User: The target is a DUF4258 domain-containing protein from Myxococcia.

Target sequence: MDVTQPLKPPDARRLIGAILATGLVLLSDHAVKEMEKDDLDMGDALNVLRAGIVREPEWENGEWRYHVETPRMTFVIALESEATLVIVTAWRKKP

Starting antibody Fv, each chain numbered sequentially: VH: DVQLVESGGGLVQPGGSLRLSCTVSGITVSEIGVTWVRQAPGKGLEYIGYISKGGSTYYADSVKGRFTISKDTSKNTVYLQMNSLRAEDTAVYYCARNFESLKPLELWGQGTLVTVSS VL: DIQMTQSPSTLSASVGDRVTITCQSSQNLTESGSLSWYQQKPGKAPKLLIYWIANLKSGVPSRFSGSGSGTEFTLTISSLQPDDFATYYCAGVDSNNVVTFGQGTKLEIK

Here is the predicted structure of the unmutated complex.
């Protein structure tokens, strides 16, 4: 799978699942700060990435980014490789 | 910007008491969890206890009933009250800030030495 | 409580070597707890190197890396430098933020 190209949501969903099973989940410095601010932990991140809705990719800062969300929270990720994803930011959705 | 500084260490006799302070700057003590860790001379790191953001406390079995952790928000300080001290409590005592959302001990103080000796 | 078993106890290596230290936990840490690595130099407080298995703390040199899953985890230094002489600890953290340390690995530079 070529992660330098935008993946359609079903393909991104499958790759995220594979990375969660056998790959690496990393956090940017910004994601760490945003998660602390909104009281989101790695359990929240893993739950959303495992089962959340993957939106169409968006090009930002030289890479394709994917919003993965539930009704209560959003995690934004970049797919660094077939084996590694980076959480770029996250927040709780307002009611 | 955030710093933790331990104080209150010293020499104390077996059976005695001592209160350690962990003074926090750069953040309000009510916004963080704090863990106490000790290290006996030449030995490894040993968890002692934890106080959460909300004030819940947890203790290692080796110190339950003898040690108490508390916060004083007016002084921005976490305390470790140590009672019924024993020779095996001799150690450098560190306080460390938990990164509660991610759980690691992100930031440590410099430590304060407690010596329990006759 | 989580039990953490670390090996080796002492490791001797030369500058430039690739070094690995292993840590075994009594519980699966991949989903519910965190696994972190700490470096401590003589007379100093420990400092956080790696959290959540593989996340490098800001400012830690990229020659440090973490890996593992389930109950078995490794810290790797890809090209050992003189500044890396220290004792290394793994730690597991439960859902109540209770920390359990491994016994430590003293890394000696030849």
């Amino acid at each position: 799978m070529d992660v330098t190209q935008p993946l359609k949501p079903p393909d991104a969903r499958r790759l995220i699942g594979a990375i969660l099973a056998t790959g690496l989940v990393l956090l940017s410095d910004h994601a760490v700060k945003e998660m602390e601010k909104d009281d989101l932990d790695m359990g929240d991140a893993l739950n959303v990435l495992r089962a959340g809705i993957v939106r169409e990719p968006e090009w930002e800062n030289g890479e394709w980014r994917y919003h993965v969300e539930t009704p209560r929270m959003t995690f934004v990720i970049a797919l660094e490789s077939e084996a590694t994803l980076v959480i770029v930011t996250a927040w709780r959705k307002k009611p | 910007d955030v710093q933790l500084v331990e104080s209150g260490g010293g020499l104390v006799q077996p059976g005695g008491s001592l209160r350690l302070s962990c003074t926090v700057s750069g953040i309000t003590v009510s916004e963080i969890g704090v863990t106490w860790v000790r290290q006996a001379p030449g030995k490894g790191l040993e968890y002692i206890g934890y106080i959460s953001k909300g004030g819940s406390t947890y203790y290692a079995d080796s110190v339950k009933g003898r040690f108490t952790i508390s916060k004083d928000t007016s002084k921005n300080t976490v305390y470790l009250q140590m009672n019924s001290l024993r020779a095996e409590d001799t150690a450098v005592y560190y306080c460390a800030r938990n990164f509660e959302s991610l759980k690691p001990l992100e930031l440590w103080g410099q430590g304060t030495l407690v010596t329990v000796s006759s | 409580d989580i039990q953490m078993t670390q090996s080796p106890s002492t490791l001797s290596a030369s500058v430039g070597d690739r070094v690995t230290i292993t840590c075994q936990s009594s519980q699966n840490l991949t989903e519910s707890g965190s696994l972190s690595w700490y470096q401590q130099k003589p007379g100093k407080a420990p400092k956080l190197l790696i959290y959540w298995i593989a996340n490098l703390k800001s400012g830690v040199p990229s020659r440090f890396s973490g890996s593992g899953s389930g109950t078995e985890f490794t810290l790797t230094i890809s090209s050992l430098q003189p500044d890396d002489f220290a004792t290394y600890y793994c730690a597991g953290v439960d859902s109540n933020n209770v920390v359990t340390f491994g016994q430590g690995t003293k890394l000696e530079i030849k």

Expert: Every structure and outcome here comes from computational prediction, not from an experiment.

User: The first mutant is heavy-chain Y58N/N98Q, in CDR-H2 and CDR-H3 respectively. Neither original residue has a steady target contact. What happens?

Expert: The pair is expected to enhance affinity and becomes the parent sequence, the best design so far. N58 stays off the target, while the longer Q98 just reaches target E36. Heavy-chain S101 gains contact with target M35 but loses a hydrogen bond to the L40 backbone, and light-chain Y51 gains one to the target L27 backbone. The benefit may come from this rearrangement, though neither substitution can be credited alone.

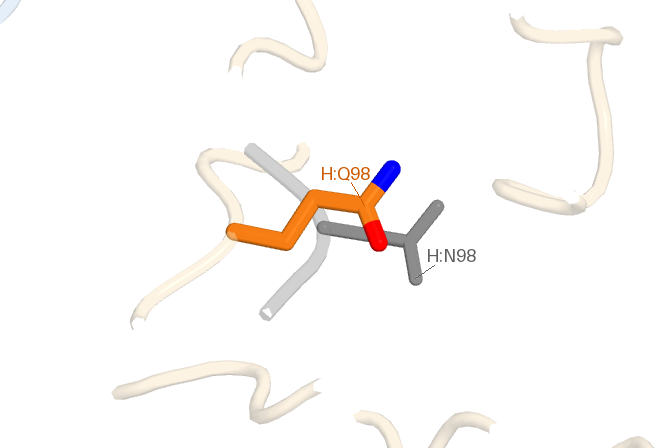
Heavy-chain N98Q, with no target residue near enough to draw; close-ups show the old side chain in gray, the new in orange and target residues in blue. Dashes in these pictures mark polar contacts in a single prediction; the text follows the consensus of the predictions, so the two can differ.

User: What about heavy-chain Q98N with light-chain V99T? Q98 grazes target E36, and V99, in CDR-L3, has no stable contact.

Expert: This mutant is predicted to bind more weakly, so the parent sequence stays. Neither new residue holds a target contact. The shorter reach of asparagine may matter, but the lost contact is faint and two positions change together.

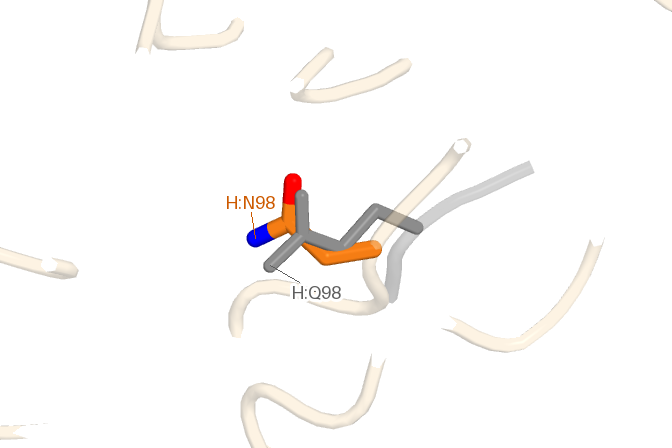
Heavy-chain Q98N, with no target residue close enough to show.

User: Next is heavy-chain L102K with light-chain S58G. L102, in CDR-H3, rests against target L27, V32 and M42, while S58, in CDR-L2, only brushes D29.

Expert: The combination is expected to reduce affinity sharply and is dropped. No reliable bound arrangement emerges, so there are no new contacts to read. A charged lysine in that hydrophobic patch is the likely problem, although the glycine could contribute.

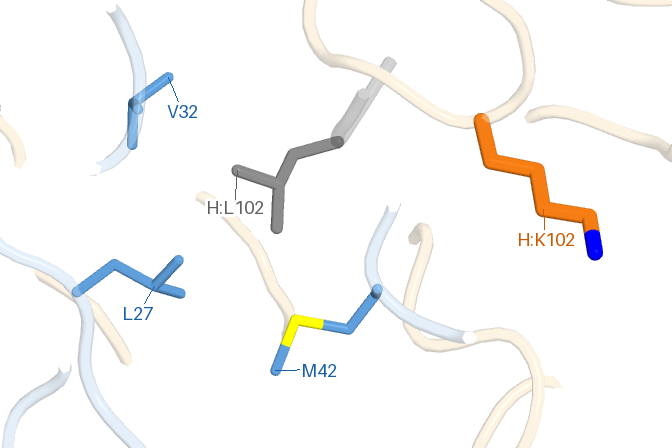
Heavy-chain L102K overlaid on the parent pose, with target L27, V32 and M42.

User: How does light-chain V99T fare alone, given that the valine has no steady contact?

Expert: Predicted affinity is essentially unchanged, and the parent sequence keeps valine. Threonine, similar in shape, also stays off the target. This points to heavy-chain Q98N as the cause of the earlier pair's decline, and suggests that Q98 is useful.

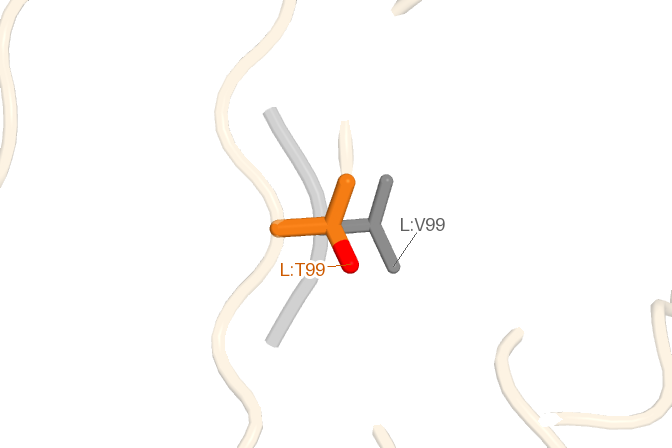
Light-chain V99T, with no target residue within drawing range.

User: And light-chain S32Y? This CDR-L1 serine makes no lasting contact with the target either.

Expert: The mutant is predicted to bind about as tightly as the parent sequence and is not adopted. Even tyrosine finds no steady partner here. Light-chain Y51 loses its hydrogen bond to the target L27 backbone, and heavy-chain E100 no longer sits close to the like-charged target D39, changes that may offset each other.

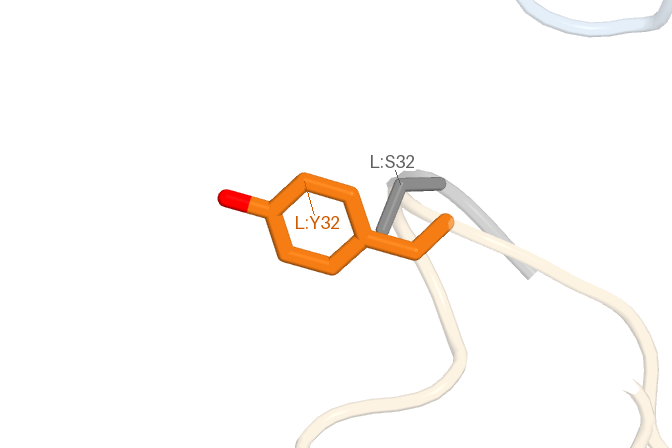
Light-chain S32Y, with no target residue nearby to display.

User: What does heavy-chain P104M do? The proline lies in CDR-H3 without a stable target contact.

Expert: It is expected to enhance affinity, and M104 joins the parent sequence. The methionine lightly touches target V32, so its flexible, nonpolar side chain may extend the hydrophobic cover there. Removing proline could also let the loop settle better, since so light a contact explains little by itself.

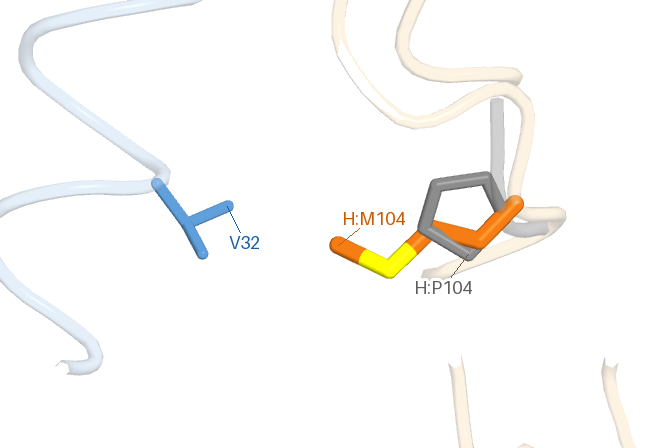
Heavy-chain P104M beside target V32.

User: Consider heavy-chain F99H with light-chain Y51F. F99, in CDR-H3, lies against target V32 and E36, and the framework residue Y51 also meets V32.

Expert: Weaker binding is predicted, and neither substitution is kept. F51 still meets V32, but H99 retains only E36, and heavy-chain S101 loses target M35. The smaller, more polar histidine probably covers the target helix less well, though a cost from the missing tyrosine hydroxyl cannot be excluded.

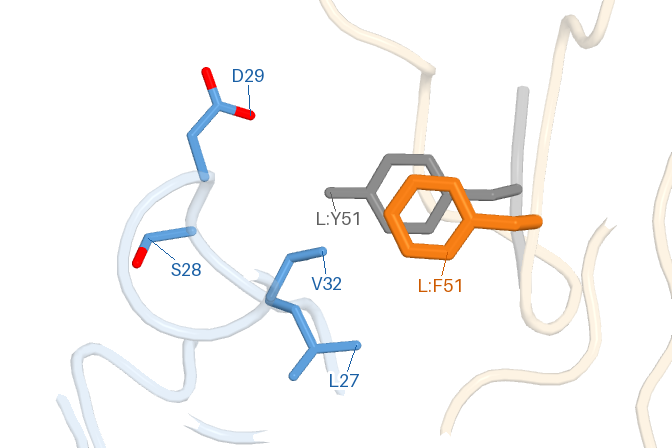
Light-chain Y51F with target L27, S28, D29 and V32.

User: What about heavy-chain F99S/S101P? F99 covers target V32 and E36. S101, in the same loop, contacts M35 and hydrogen-bonds to E36 through both backbone and side chain.

Expert: This mutant is predicted to bind far more weakly and is set aside. S99 hardly reaches E36. P101 touches E36 and makes a backbone hydrogen bond with target M42, but proline has neither a hydroxyl nor a backbone NH to offer the glutamate. Heavy-chain K53 loses its salt bridge to E36, heavy-chain E100 loses its backbone hydrogen bond to it, and the acidic heavy-chain E106 comes close. The likely cost is the dismantled network around E36, together with the lost ring.

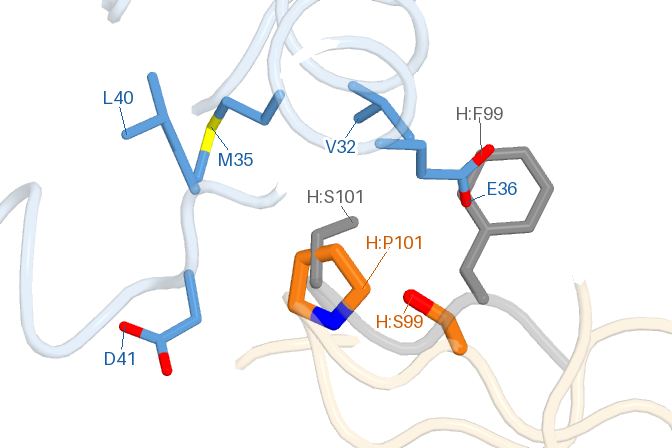
Heavy-chain F99S/S101P with target V32, M35, E36, L40 and D41.

User: Now take heavy-chain R97G/L102K. R97, at the base of CDR-H3, skims target E36, and L102 sits among L27, V32 and M42.

Expert: A large drop in affinity is expected, with no dependable model of the complex, so the parent sequence stands. Both mutants containing L102K behave this way, which strengthens the suspicion that the patch tolerates charge poorly. Still, L102K is not isolated, and R97G might destabilize the loop.

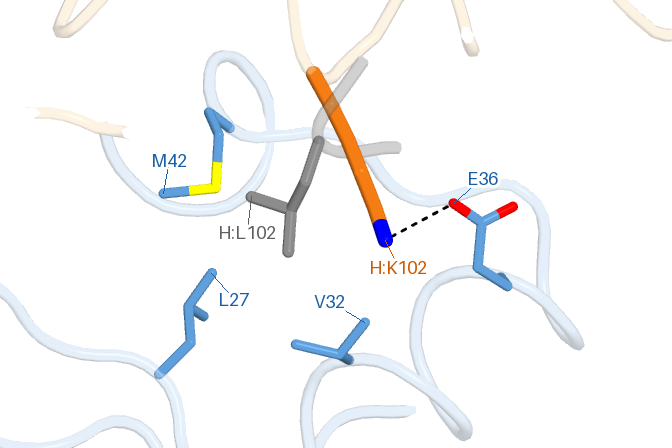
Heavy-chain L102K with target L27, V32, E36 and M42.

User: What if heavy-chain F99S comes alone, replacing the ring that contacts target V32 and E36?

Expert: It is expected to reduce affinity, though less than with S101P, and is not retained. Serine loses V32 and only grazes E36. Heavy-chain K53 lets go of E36, heavy-chain R97 forms a salt bridge with it instead, and heavy-chain E106 brings a like charge near. The ring seems both to cover V32 and to organize the surroundings of E36. The comparison also suggests that S101P adds its own penalty.

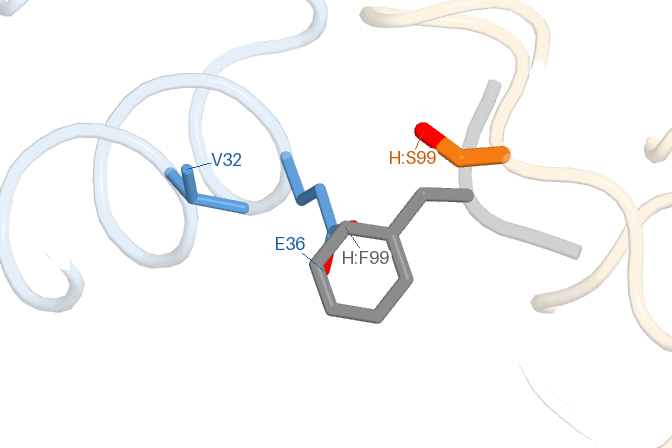
Heavy-chain F99S with target V32 and E36.

User: How about light-chain Y51F/W52Q? Y51 contacts target V32, and W52, in CDR-L2, leans on M42.

Expert: Much weaker binding is predicted, and the pair is discarded. The antibody has no trustworthy placement on the target. Since F51 keeps its V32 contact in the earlier mutant, W52Q is the stronger suspect: polar glutamine is a poor replacement for a broad aromatic face against methionine. This pair alone cannot establish that.

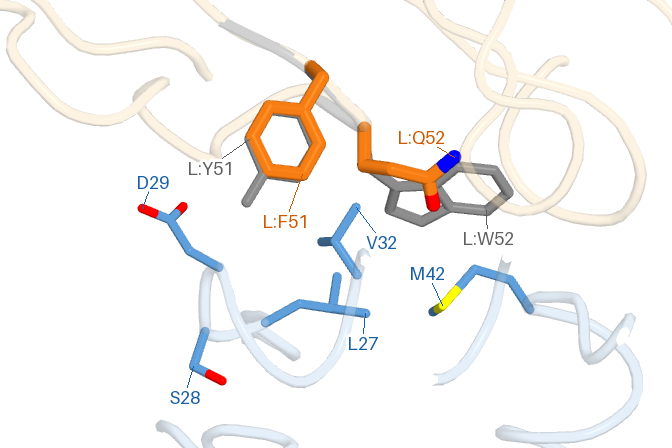
Light-chain Y51F/W52Q overlaid on the parent pose, with target L27, S28, D29, V32 and M42.

User: And heavy-chain F99H by itself, again in place of the phenylalanine on target V32 and E36?

Expert: The mutant is predicted to bind more weakly, so F99 stays. Histidine keeps E36 but loses V32, which is enough to account for the decline seen alongside light-chain Y51F. Serine and histidine both give up V32, suggesting that this position needs a large hydrophobic side chain, and that a polar ring is not enough.

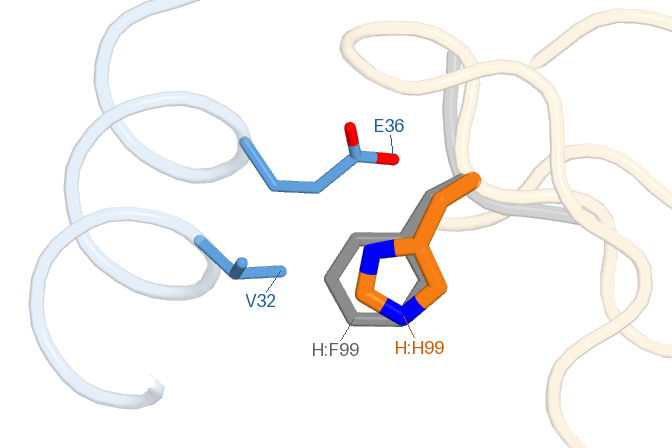
Heavy-chain F99H next to target V32 and E36.

User: What happens with light-chain N55L? This CDR-L2 asparagine contacts target L26 and hydrogen-bonds to the L27 backbone.

Expert: Little change in affinity is expected, and the parent sequence keeps N55. Leucine gives up the hydrogen bond but nestles against L26 and L27. Light-chain Y51 shifts from target V32 to L27, while heavy-chain S101 and L102 lose target M35 and M42, respectively. New hydrophobic contact along the strand appears to balance those losses.

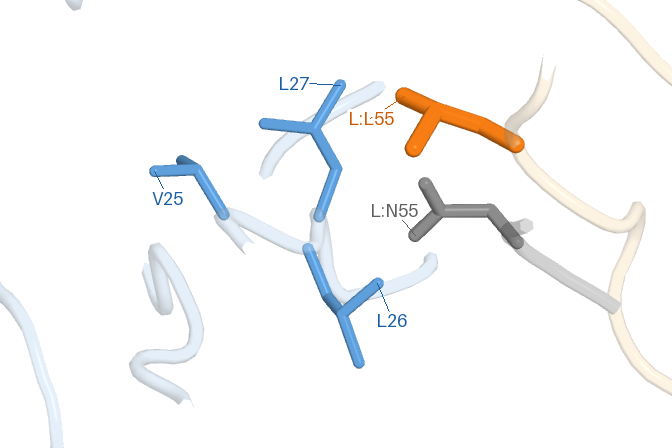
Light-chain N55L with target V25, L26 and L27.

User: Next comes heavy-chain S101G with light-chain S58R. S101 touches target M35 and hydrogen-bonds to E36, and S58 is at the fringe of D29.

Expert: Together they are expected to reduce affinity greatly, and neither is carried forward. G101 keeps the backbone hydrogen bond to E36 but loses the side-chain one and the M35 contact. R58 only brushes D29, forming no salt bridge. The missing hydroxyl and a floppier loop are plausible causes, though the arginine may share responsibility.

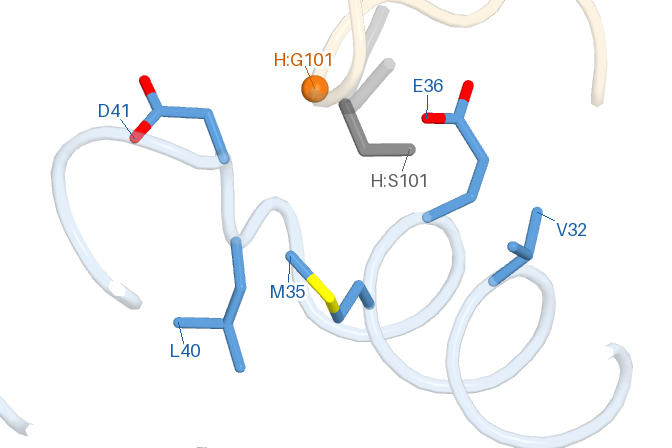
Heavy-chain S101G with target V32, M35, E36, L40 and D41.

User: What about heavy-chain F99S with light-chain N55F? F99 contacts target V32 and E36, while N55 meets L26 and the L27 backbone.

Expert: This mutant is predicted to bind far more weakly and yields no credible bound structure, so the parent sequence remains. The decline exceeds that of F99S alone, implying an added cost from N55F in this background. Leucine is tolerated at that position, so the bulk or rigidity of the ring is a likelier cause than the lost hydrogen bond.

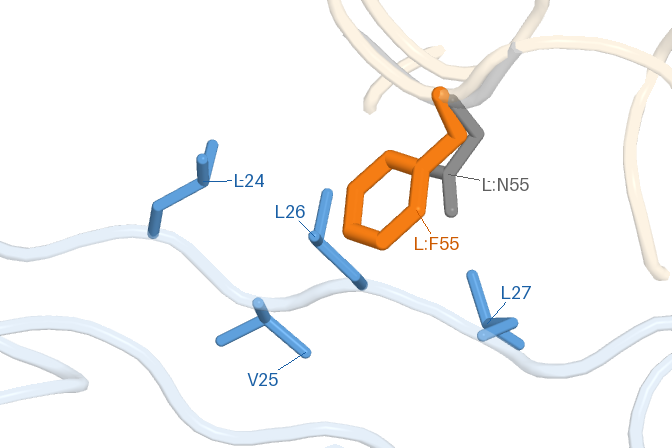
Light-chain N55F overlaid on the parent pose, with target L24, V25, L26 and L27.

User: How does heavy-chain S101H fare, replacing the serine that contacts target M35 and hydrogen-bonds to E36?

Expert: A steep loss of affinity is predicted, and S101 is retained. Histidine keeps the backbone hydrogen bond to E36, adds one to D39 and touches D39 and D41, but loses M35 and the side-chain bond to E36. Those new contacts apparently do not compensate. Together with the glycine and proline mutants, this suggests a site suited to a small hydroxyl side chain.

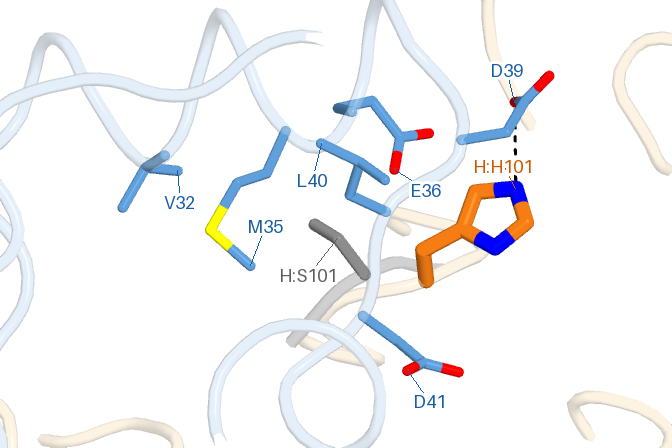
Heavy-chain S101H with target V32, M35, E36, D39, L40 and D41.

User: What does light-chain S32Y/A54Y do? S32 has no steady contact, and A54, in CDR-L2, touches target L24.

Expert: The pair is predicted to bind more tightly and becomes the parent sequence. Y32 remains off the target, whereas Y54 lies along L24, V25 and L26 and hydrogen-bonds to the V25 backbone. Tyrosine suits a strand offering both nonpolar side chains and backbone polar groups. S32Y alone makes little difference in an earlier parent sequence, so A54Y probably supplies the gain.

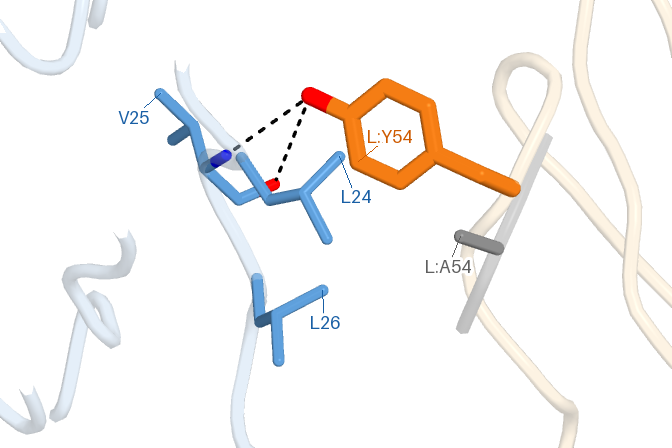
Light-chain A54Y with target L24, V25 and L26.

User: Which design is best overall, and what does this target want from a binder?

Expert: The best carries heavy-chain Y58N/N98Q/P104M and light-chain S32Y/A54Y. It is predicted to bind far more tightly than the starting antibody, with a confidently modelled interface.

Final sequence: VH: DVQLVESGGGLVQPGGSLRLSCTVSGITVSEIGVTWVRQAPGKGLEYIGYISKGGSTNYADSVKGRFTISKDTSKNTVYLQMNSLRAEDTAVYYCARQFESLKMLELWGQGTLVTVSS VL: DIQMTQSPSTLSASVGDRVTITCQSSQNLTEYGSLSWYQQKPGKAPKLLIYWIYNLKSGVPSRFSGSGSGTEFTLTISSLQPDDFATYYCAGVDSNNVVTFGQGTKLEIK

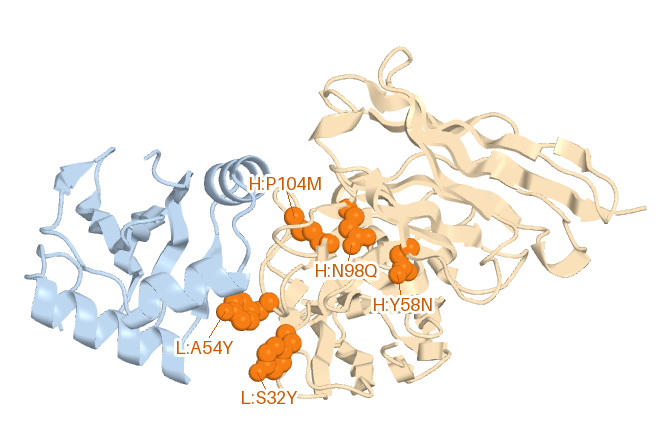
The final complex, with the target in pale blue, the antibody in pale orange and side chains that differ from the start as orange spheres.

The predictions favor hydrophobic cover over target L27, V32 and M42, supplied by heavy-chain F99 and L102 and light-chain Y51 and W52, with heavy-chain M104 at the edge. They also favor polar partners for target E36: the small hydroxyl of heavy-chain S101, the loop backbone, and the positive charge of heavy-chain K53, which pairs with D39 too. Glutamine appears preferable to asparagine at heavy-chain position 98. Along the target strand from L24 to L27, the predictions favor tyrosine at light-chain position 54 and a medium-sized residue, asparagine or leucine, at 55.

They argue against small or polar replacements for heavy-chain F99 and against replacing heavy-chain S101. On evidence from paired substitutions only, they also disfavor lysine at heavy-chain 102, glutamine at light-chain 52 and phenylalanine at light-chain 55.